# Fitting a nanobody to a bacterial sulfotransferase

The target is a bacterial protein of the sulfotransferase family, possibly a single domain of it.

Target sequence: MIINHKYQFIYLKTRKTASTSIEIALRKFCDANDIITPIPPDDEIIARDRGAIGPQNYNEGYPPFQNHSNAAFIKEKLGVERWNSSFKFCFERNPFDKAISRYYWDKEKCKQKYEYSKAYYHSKNKEVPEYIPLPEINDYLSSIEEQFLSSWNIYTINNRIAVDFIGRHENLLNDLKTIKDKLGLPNELSLPEAKKGYRLDQRHYSKILNEQTRFRIEKICSREMEMFGYHWTTT

Starting nanobody: DVQLQESGGGLVQAGGSLRLSCAASGSISSLVNVGWWRQAPGKEREFVARIWRGGYTLLADSVKGRFTISIDSAENTLALQMNRLKPEDTAVYYCFAVLDDEYWGQGTQVTVSS

Computed backbone of the complex, before any changes:
Amino acid sequence: MIINHKYQFIYLKTRKTASTSIEIALRKFCDANDIITPIPPDDEIIARDRGAIGPQNYNEGYPPFQNHSNAAFIKEKLGVERWNSSFKFCFERNPFDKAISRYYWDKEKCKQKYEYSKAYYHSKNKEVPEYIPLPEINDYLSSIEEQFLSSWNIYTINNRIAVDFIGRHENLLNDLKTIKDKLGLPNELSLPEAKKGYRLDQRHYSKILNEQTRFRIEKICSREMEMFGYHWTTT
Amino acid sequence: DVQLQESGGGLVQAGGSLRLSCAASGSISSLVNVGWWRQAPGKEREFVARIWRGGYTLLADSVKGRFTISIDSAENTLALQMNRLKPEDTAVYYCFAVLDDEYWGQGTQVTVSS
Repeated sequence: MIINHKYQFIYLKTRKTASTSIEIALRKFCDANDIITPIPPDDEIIARDRGAIGPQNYNEGYPPFQNHSNAAFIKEKLGVERWNSSFKFCFERNPFDKAISRYYWDKEKCKQKYEYSKAYYHSKNKEVPEYIPLPEINDYLSSIEEQFLSSWNIYTINNRIAVDFIGRHENLLNDLKTIKDKLGLPNELSLPEAKKGYRLDQRHYSKILNEQTRFRIEKICSREMEMFGYHWTTT
Repeated sequence: DVQLQESGGGLVQAGGSLRLSCAASGSISSLVNVGWWRQAPGKEREFVARIWRGGYTLLADSVKGRFTISIDSAENTLALQMNRLKPEDTAVYYCFAVLDDEYWGQGTQVTVSS
């Protein structure tokens, strides 16, 4: 999440929408007065290696700004006049692809957490527990909490759109250009060569997700799907 | 430094219109963004409208559909067209600009009579 004072924009960070790569690119326009929440440690390394400014000013006053702070929280903490006078934006994505991206992210984090824990057990001279992988994707997605499948509450207040622009992951480069042009930013938004996503299965989501998972996602994300014209397709 | 000078304020009856102008000492099109704020007696200064260098405009909810913000590059001026004015619009209106810092005009009085 970024609050930029010079260009008067607020970037709200949705889940699984390339939001971290976008955030690293936006840091190019930030200075020491801006509010920048932390990103995952590996991504902070990528940002630093590009010469991007790091996290700052997010921890002034309780509660702090957080990576996925929602519009209602940001408005209350920042104040109505700063919220009203800023250009507010985020990104959305096809909810079926977003759900698959979530599964592979969680699968990788589960593996990384296990690898990290080995050092703890070795330091205690204890036997390392057996690795327990995540369930199959359809079983996992049937039980995951709704907040990890839907970002609706990040960019709405009282169930109404609270931002000025919602870009699409499926149109990412063009929507970034639109934001750059709207604000008159001096340079293009150059996405980092971020590490590849963790998604191993590149098939269309209709070949991956079963009918039960489809209907659960349609129920949870019905508002996004209606508003943005997302729907189930076969290819 | 950017010097800003407002003009076009005055007294108008409710339902009337006014056009405010702001002249800048440098090129207004080179500014990061420019806008209007207002302050009524005994109240805090409030946002009215902003235009970014790329041409995006944002208006406060209280003035949407009634006010229009624009830049005239040929005249090097920022304008605020105010239509269907209400007594609640009575305030000192300040021109505002961002470049390397924040710059403010002296203000112009707008008084809307019932």

Numbering runs sequentially along each chain, without an antibody scheme. The target's site brings together a loop and strand at His5–Gln8, a stretch from helix to strand at Glu81–Lys88, and a helix end at Asp181–Gly184, along with Asp164. All structures and binding effects here are computed estimates that only experiments could confirm.

Every replacement is made in the nanobody, and each variant is built from and compared with the incumbent, the best design so far.

## 1. Arg53→Glu

Problem: Arg53 in CDR2 hydrogen-bonds to the backbone of target Gly184. What does reversing its charge do?

Solution: The variant is far less likely to bind, by the model, and finds no reliable pose. Glutamate cannot donate that bond, and may be repelled by carbonyl oxygens at the helix end.

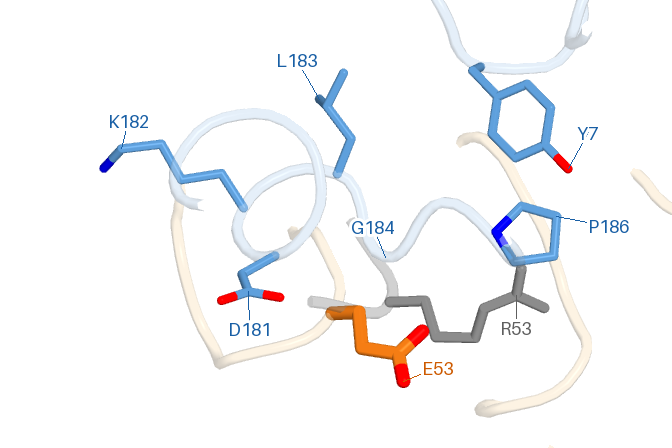
Arg53→Glu overlaid on the earlier pose near target Leu183 and Gly184, with the old side chain gray, the new one orange and target residues blue. The close-ups each come from a single predicted structure, whose polar contacts are dashed; the text follows the consensus of the predictions, so the two can differ.

## 2. Leu58→Pro/Val98→Asp/Leu99→Met

Problem: Framework Leu58 rests against target Ser85, while Val98 and Leu99 in CDR3 graze target Lys6. How do proline, aspartate and methionine fare?

Solution: The modelled interface deteriorates sharply, leaving the nanobody's placement uncertain. Proline may distort the framework strand, but the replacements cannot be judged separately.

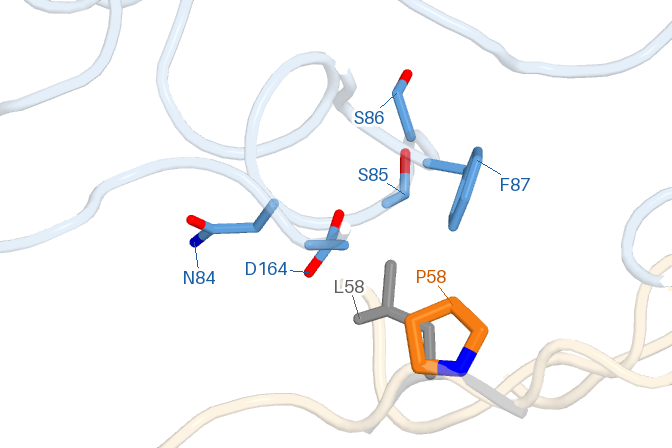
Leu58→Pro overlaid on the earlier pose, beside target Asn84 and Ser85.

## 3. Val98→Ile

Problem: Val98 only just reaches target Lys6. Does one more carbon matter?

Solution: The modelled interface improves, and this variant becomes the incumbent. Ile98 sits against target Lys6 and Gln8, while binder Glu102 gains packing and a hydrogen bond with target His5. The longer side chain probably fills a gap and helps CDR3 settle against the target loop.

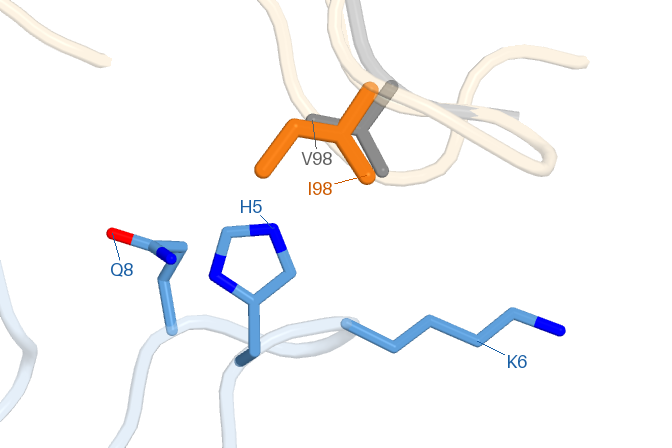
Val98→Ile with target His5, Lys6 and Gln8.

## 4. Leu31→Phe/Val32→Pro/Arg53→Lys

Problem: In CDR1, Leu31 has no lasting target contact and Val32 lies against target Lys6 and Tyr7. Arg53 now only brushes target Tyr7, Leu183 and Gly184. What comes of replacing all three?

Solution: This variant outperforms the incumbent in silico and takes its place. Phe31 still has no steady partner, Pro32 keeps valine's contacts, and Lys53 skims target Leu183 and Gly184. Elsewhere, binder Asn33 now meets target Gln8, and Ile98 reaches target His5. Proline may stiffen CDR1 in a useful shape, though no single replacement can take the credit.

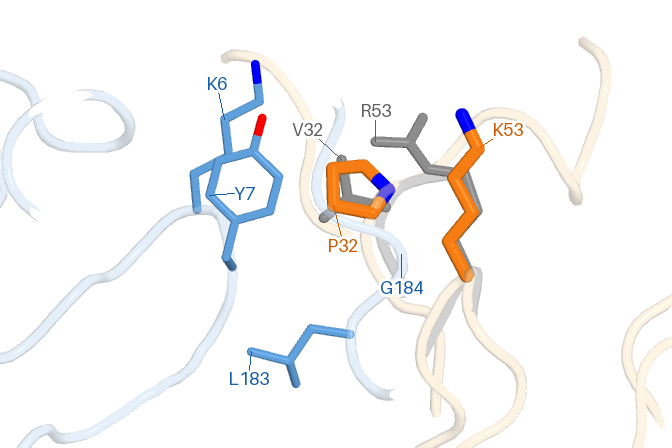
Val32→Pro/Arg53→Lys with target Lys6, Tyr7, Leu183 and Gly184.

## 5. Gly54→Asn/Leu58→Pro/Leu99→Ile

Problem: Gly54 in CDR2 lightly touches target Asp181–Gly184, Leu58 leans on target Ser85, and Leu99 grazes target Lys6. What happens when they change together?

Solution: In silico the variant underperforms badly, with no dependable pose. Pro58 also appears in variant 2, making it a suspect, but either companion could contribute.

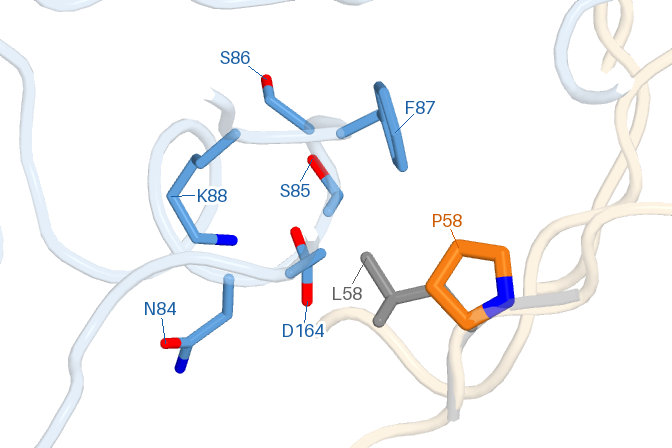
Leu58→Pro overlaid on the earlier pose, near target Asn84–Lys88.

## 6. Trp52→Tyr/Gly54→Val/Ile98→Pro

Problem: Trp52 in CDR2 hydrogen-bonds to the backbone of target Tyr7 and nestles among target Gln8, Ser86, Phe87 and Leu183. Gly54 borders the helix end, and Ile98 contacts target His5, Lys6 and Gln8. How does this combination compare?

Solution: By the model, binding becomes much less likely, and no clear pose emerges. Tyrosine may not reproduce the indole's reach and hydrogen-bond geometry, although valine or proline could also be responsible.

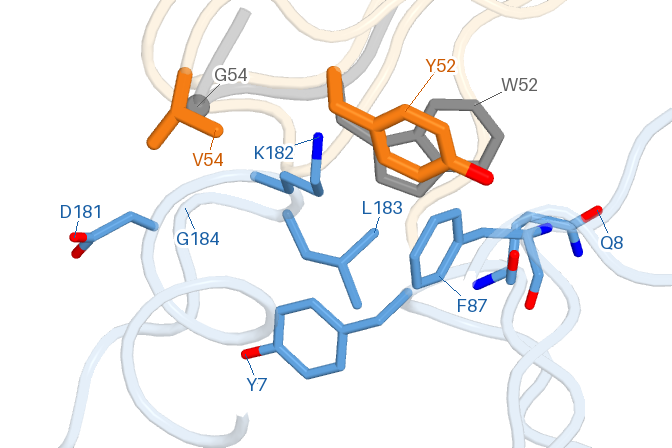
Trp52→Tyr/Gly54→Val overlaid on the earlier pose, with target Tyr7, Gln8, Phe87 and Leu183.

## 7. Gly54→Asn

Problem: Gly54 makes only glancing contact with target Asp181–Gly184. What does asparagine do on its own?

Solution: The modelled interface deteriorates greatly, and the pose is uncertain. This replacement alone could therefore account for variant 5. The CDR2 turn may need backbone angles that glycine adopts easily, or lack room for a side chain.

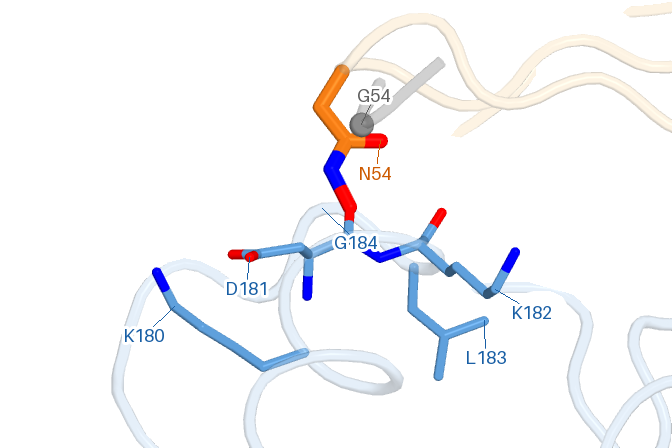
Gly54→Asn with target Lys180–Gly184.

## 8. Arg50→Tyr

Problem: Arg50 in CDR2 lies along target Gln8, hydrogen-bonding to it and to the backbone of target Ser85. How does an aromatic ring serve here?

Solution: The variant underperforms by a wide margin in silico and cannot be placed with confidence. Rigid tyrosine probably cannot bridge these target segments as arginine's flexible chain and guanidinium donors do.

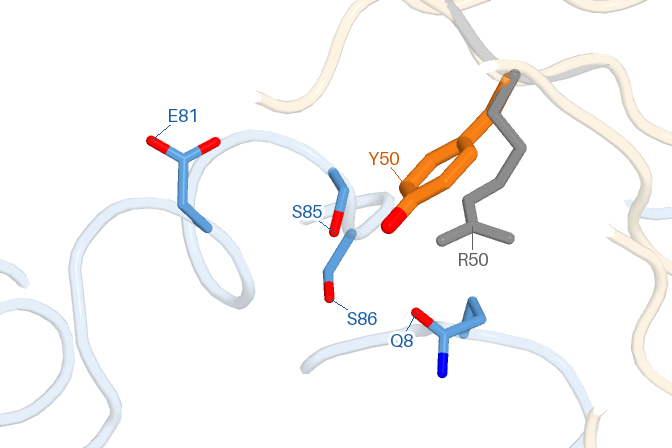
Arg50→Tyr overlaid on the earlier pose, with target Gln8 and Ser85.

## 9. Tyr56→His

Problem: Tyr56 in CDR2 presses against target Phe87 and Lys182. What is the effect of a smaller, more polar ring?

Solution: The model makes this variant far less likely to bind. His56 retains the same partners, so the contacts do not explain the loss. Perhaps it covers their nonpolar surfaces less fully.

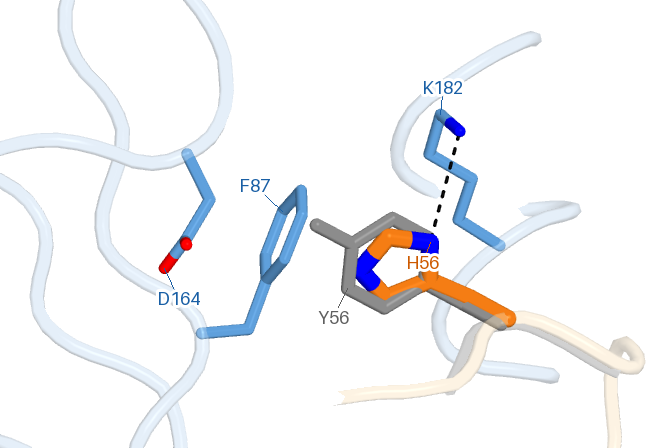
Tyr56→His with target Phe87, Asp164 and Lys182.

## 10. Leu58→Thr

Problem: Leu58 rests on target Ser85. How does threonine, which offers a hydroxyl, suit that neighbour?

Solution: A steep deterioration of the modelled interface follows, with no settled pose. Threonine generally suits strands, so the likelier cause is the loss of leucine's reach and nonpolar bulk, which proline would also reduce.

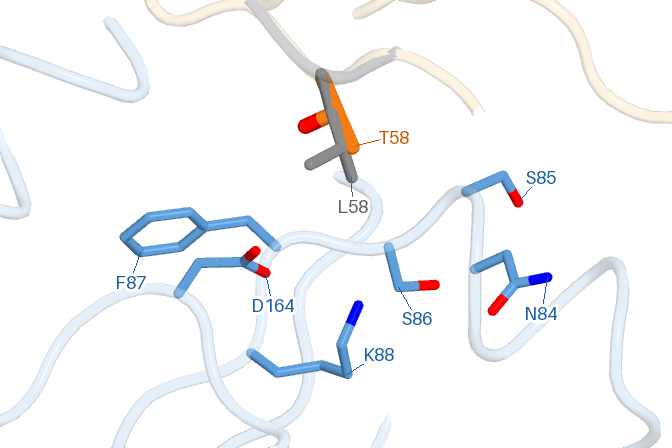
Leu58→Thr overlaid on the earlier pose, near target Asn84–Lys88.

## 11. Tyr56→Phe/Ile98→Leu/Leu99→Pro

Problem: Tyr56 contacts target Phe87 and Lys182, Ile98 spans target His5, Lys6 and Gln8, and Leu99 brushes that same lysine. What follows from removing a hydroxyl, moving a branch and adding a proline?

Solution: The combination heavily underperforms in silico. Phe56 keeps tyrosine's partners, but Leu98 holds only target Gln8, and Pro99 scarcely reaches target His5. Binder Glu102 loses its hold on that histidine. Binder Glu46 no longer sits near the like-charged target Glu81, but any relief is insufficient. A shifted CDR3 is a plausible cause, though the missing hydroxyl may also matter.

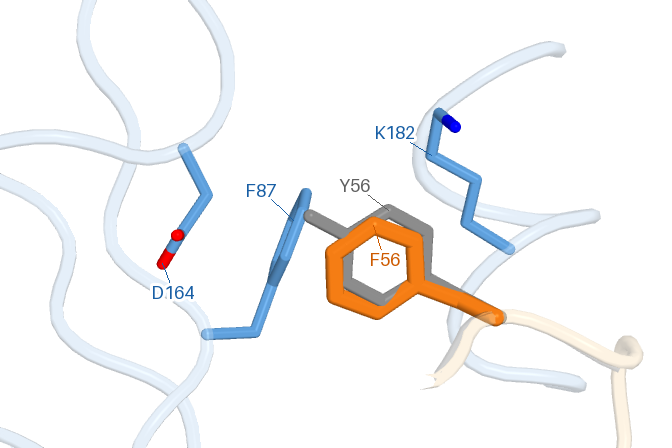
Tyr56→Phe with target Phe87, Asp164 and Lys182.

## 12. Gly54→Ile

Problem: Gly54 skims target Asp181–Gly184. What does a branched, nonpolar side chain bring?

Solution: The modelled interface deteriorates severely. Ile54 does settle against target Asp181, but binder Trp52 loses its packing with target Ser86. The added bulk may push CDR2 out of position, so a new contact need not be a net gain.

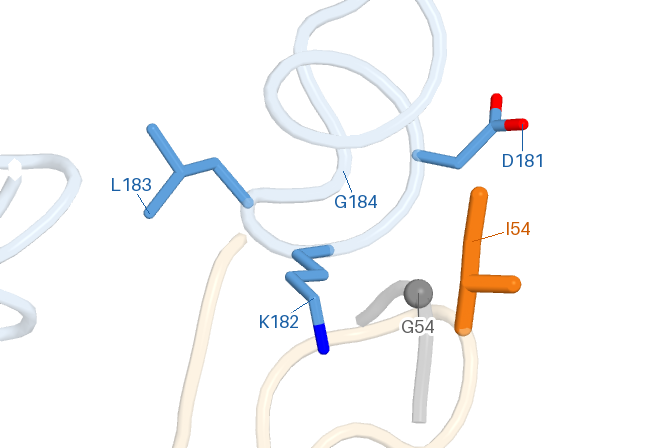
Gly54→Ile with target Asp181–Gly184.

## 13. Gly54→Pro

Problem: Gly54 is a flexible point beside target Asp181–Gly184. What if proline fixes its backbone?

Solution: Binding is much less likely, by the model, and no convincing pose appears. As with asparagine and isoleucine, the turn seems to miss glycine's small size or conformational freedom.

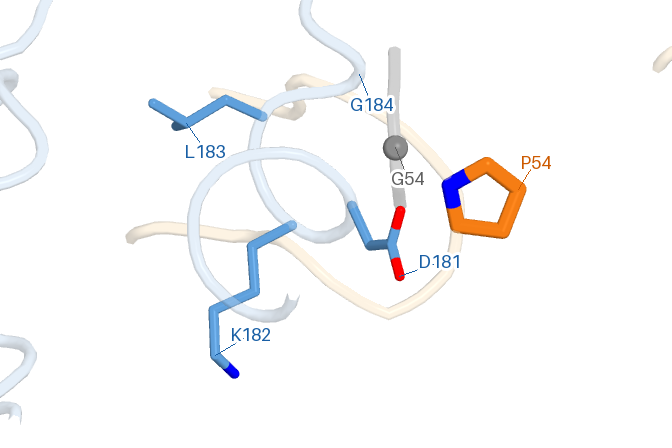
Gly54→Pro overlaid on the earlier pose, with target Asp181–Gly184.

## 14. Lys53→Tyr/Gly54→Phe/Tyr56→Glu

Problem: Lys53 and Gly54 lightly touch the target's helix end, while Tyr56 lies against target Phe87 and Lys182. How does redistributing CDR2's rings and charge turn out?

Solution: This variant greatly underperforms in silico and has no trustworthy placement. Losing Gly54 may be enough, given the single replacements there, but the other changes are not isolated.

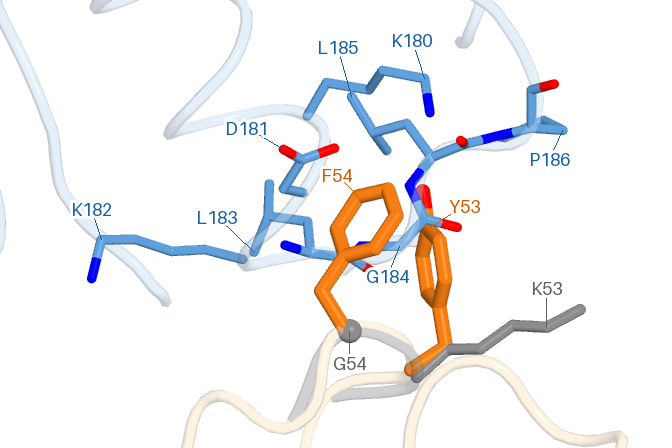
Lys53→Tyr/Gly54→Phe overlaid on the earlier pose, with target Lys180–Pro186.

## 15. Tyr56→Asp

Problem: Tyr56 touches target Phe87 and the positively charged Lys182. How does an acid fare there?

Solution: The modelled interface deteriorates drastically, and the pose is unresolved. Aspartate gives up the ring's packing surface and may be repelled by nearby target Asp164. Together with the histidine result, this suggests that the position needs a large ring.

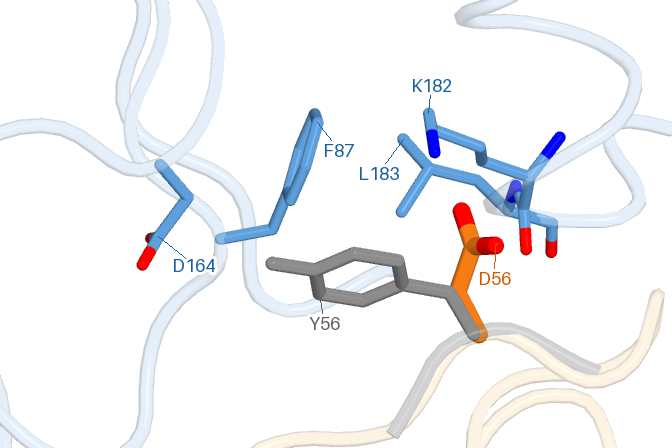
Tyr56→Asp overlaid on the earlier pose, with target Phe87, Asp164 and Lys182.

## What this target wants

The best design is variant 4, carrying Leu31→Phe/Val32→Pro/Arg53→Lys/Val98→Ile. It far outperforms the starting nanobody in silico, and its interface is predicted with confidence.

Final sequence: DVQLQESGGGLVQAGGSLRLSCAASGSISSFPNVGWWRQAPGKEREFVARIWKGGYTLLADSVKGRFTISIDSAENTLALQMNRLKPEDTAVYYCFAILDDEYWGQGTQVTVSS

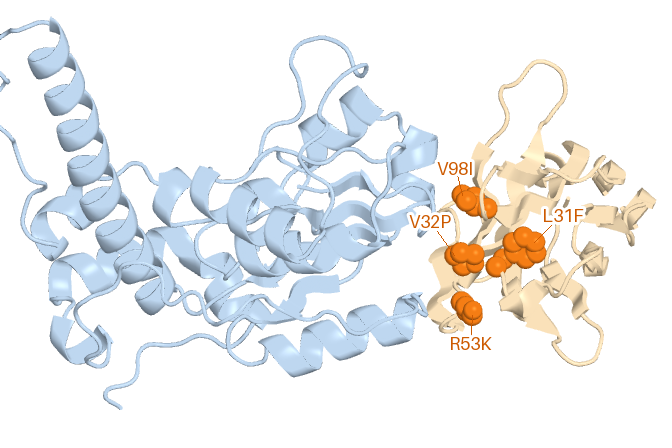
The final complex, with the target pale blue, the binder pale orange and side chains that differ from the start as orange spheres.

The predictions favor a conserved CDR2 core: Arg50 donating hydrogen bonds to target Gln8 and Ser85, glycine at position 54, and Tyr56 covering target Phe87 and Lys182. Trp52 touches all three target segments and appears central, although it is never replaced alone. In the framework, position 58 favors leucine's nonpolar reach, while Trp37 and Phe47, both untested, lie against the target helix around Ser85.

Along target His5–Gln8, the predictions favor isoleucine at binder position 98, supported by hydrogen bonds from Asn33 and Glu102. Phe31, Pro32 and Lys53 are favored as a group. The predictions argue against acids at binder positions 53 and 56, tyrosine at 50, smaller polar residues at 56 and 58, and every tested replacement of Gly54.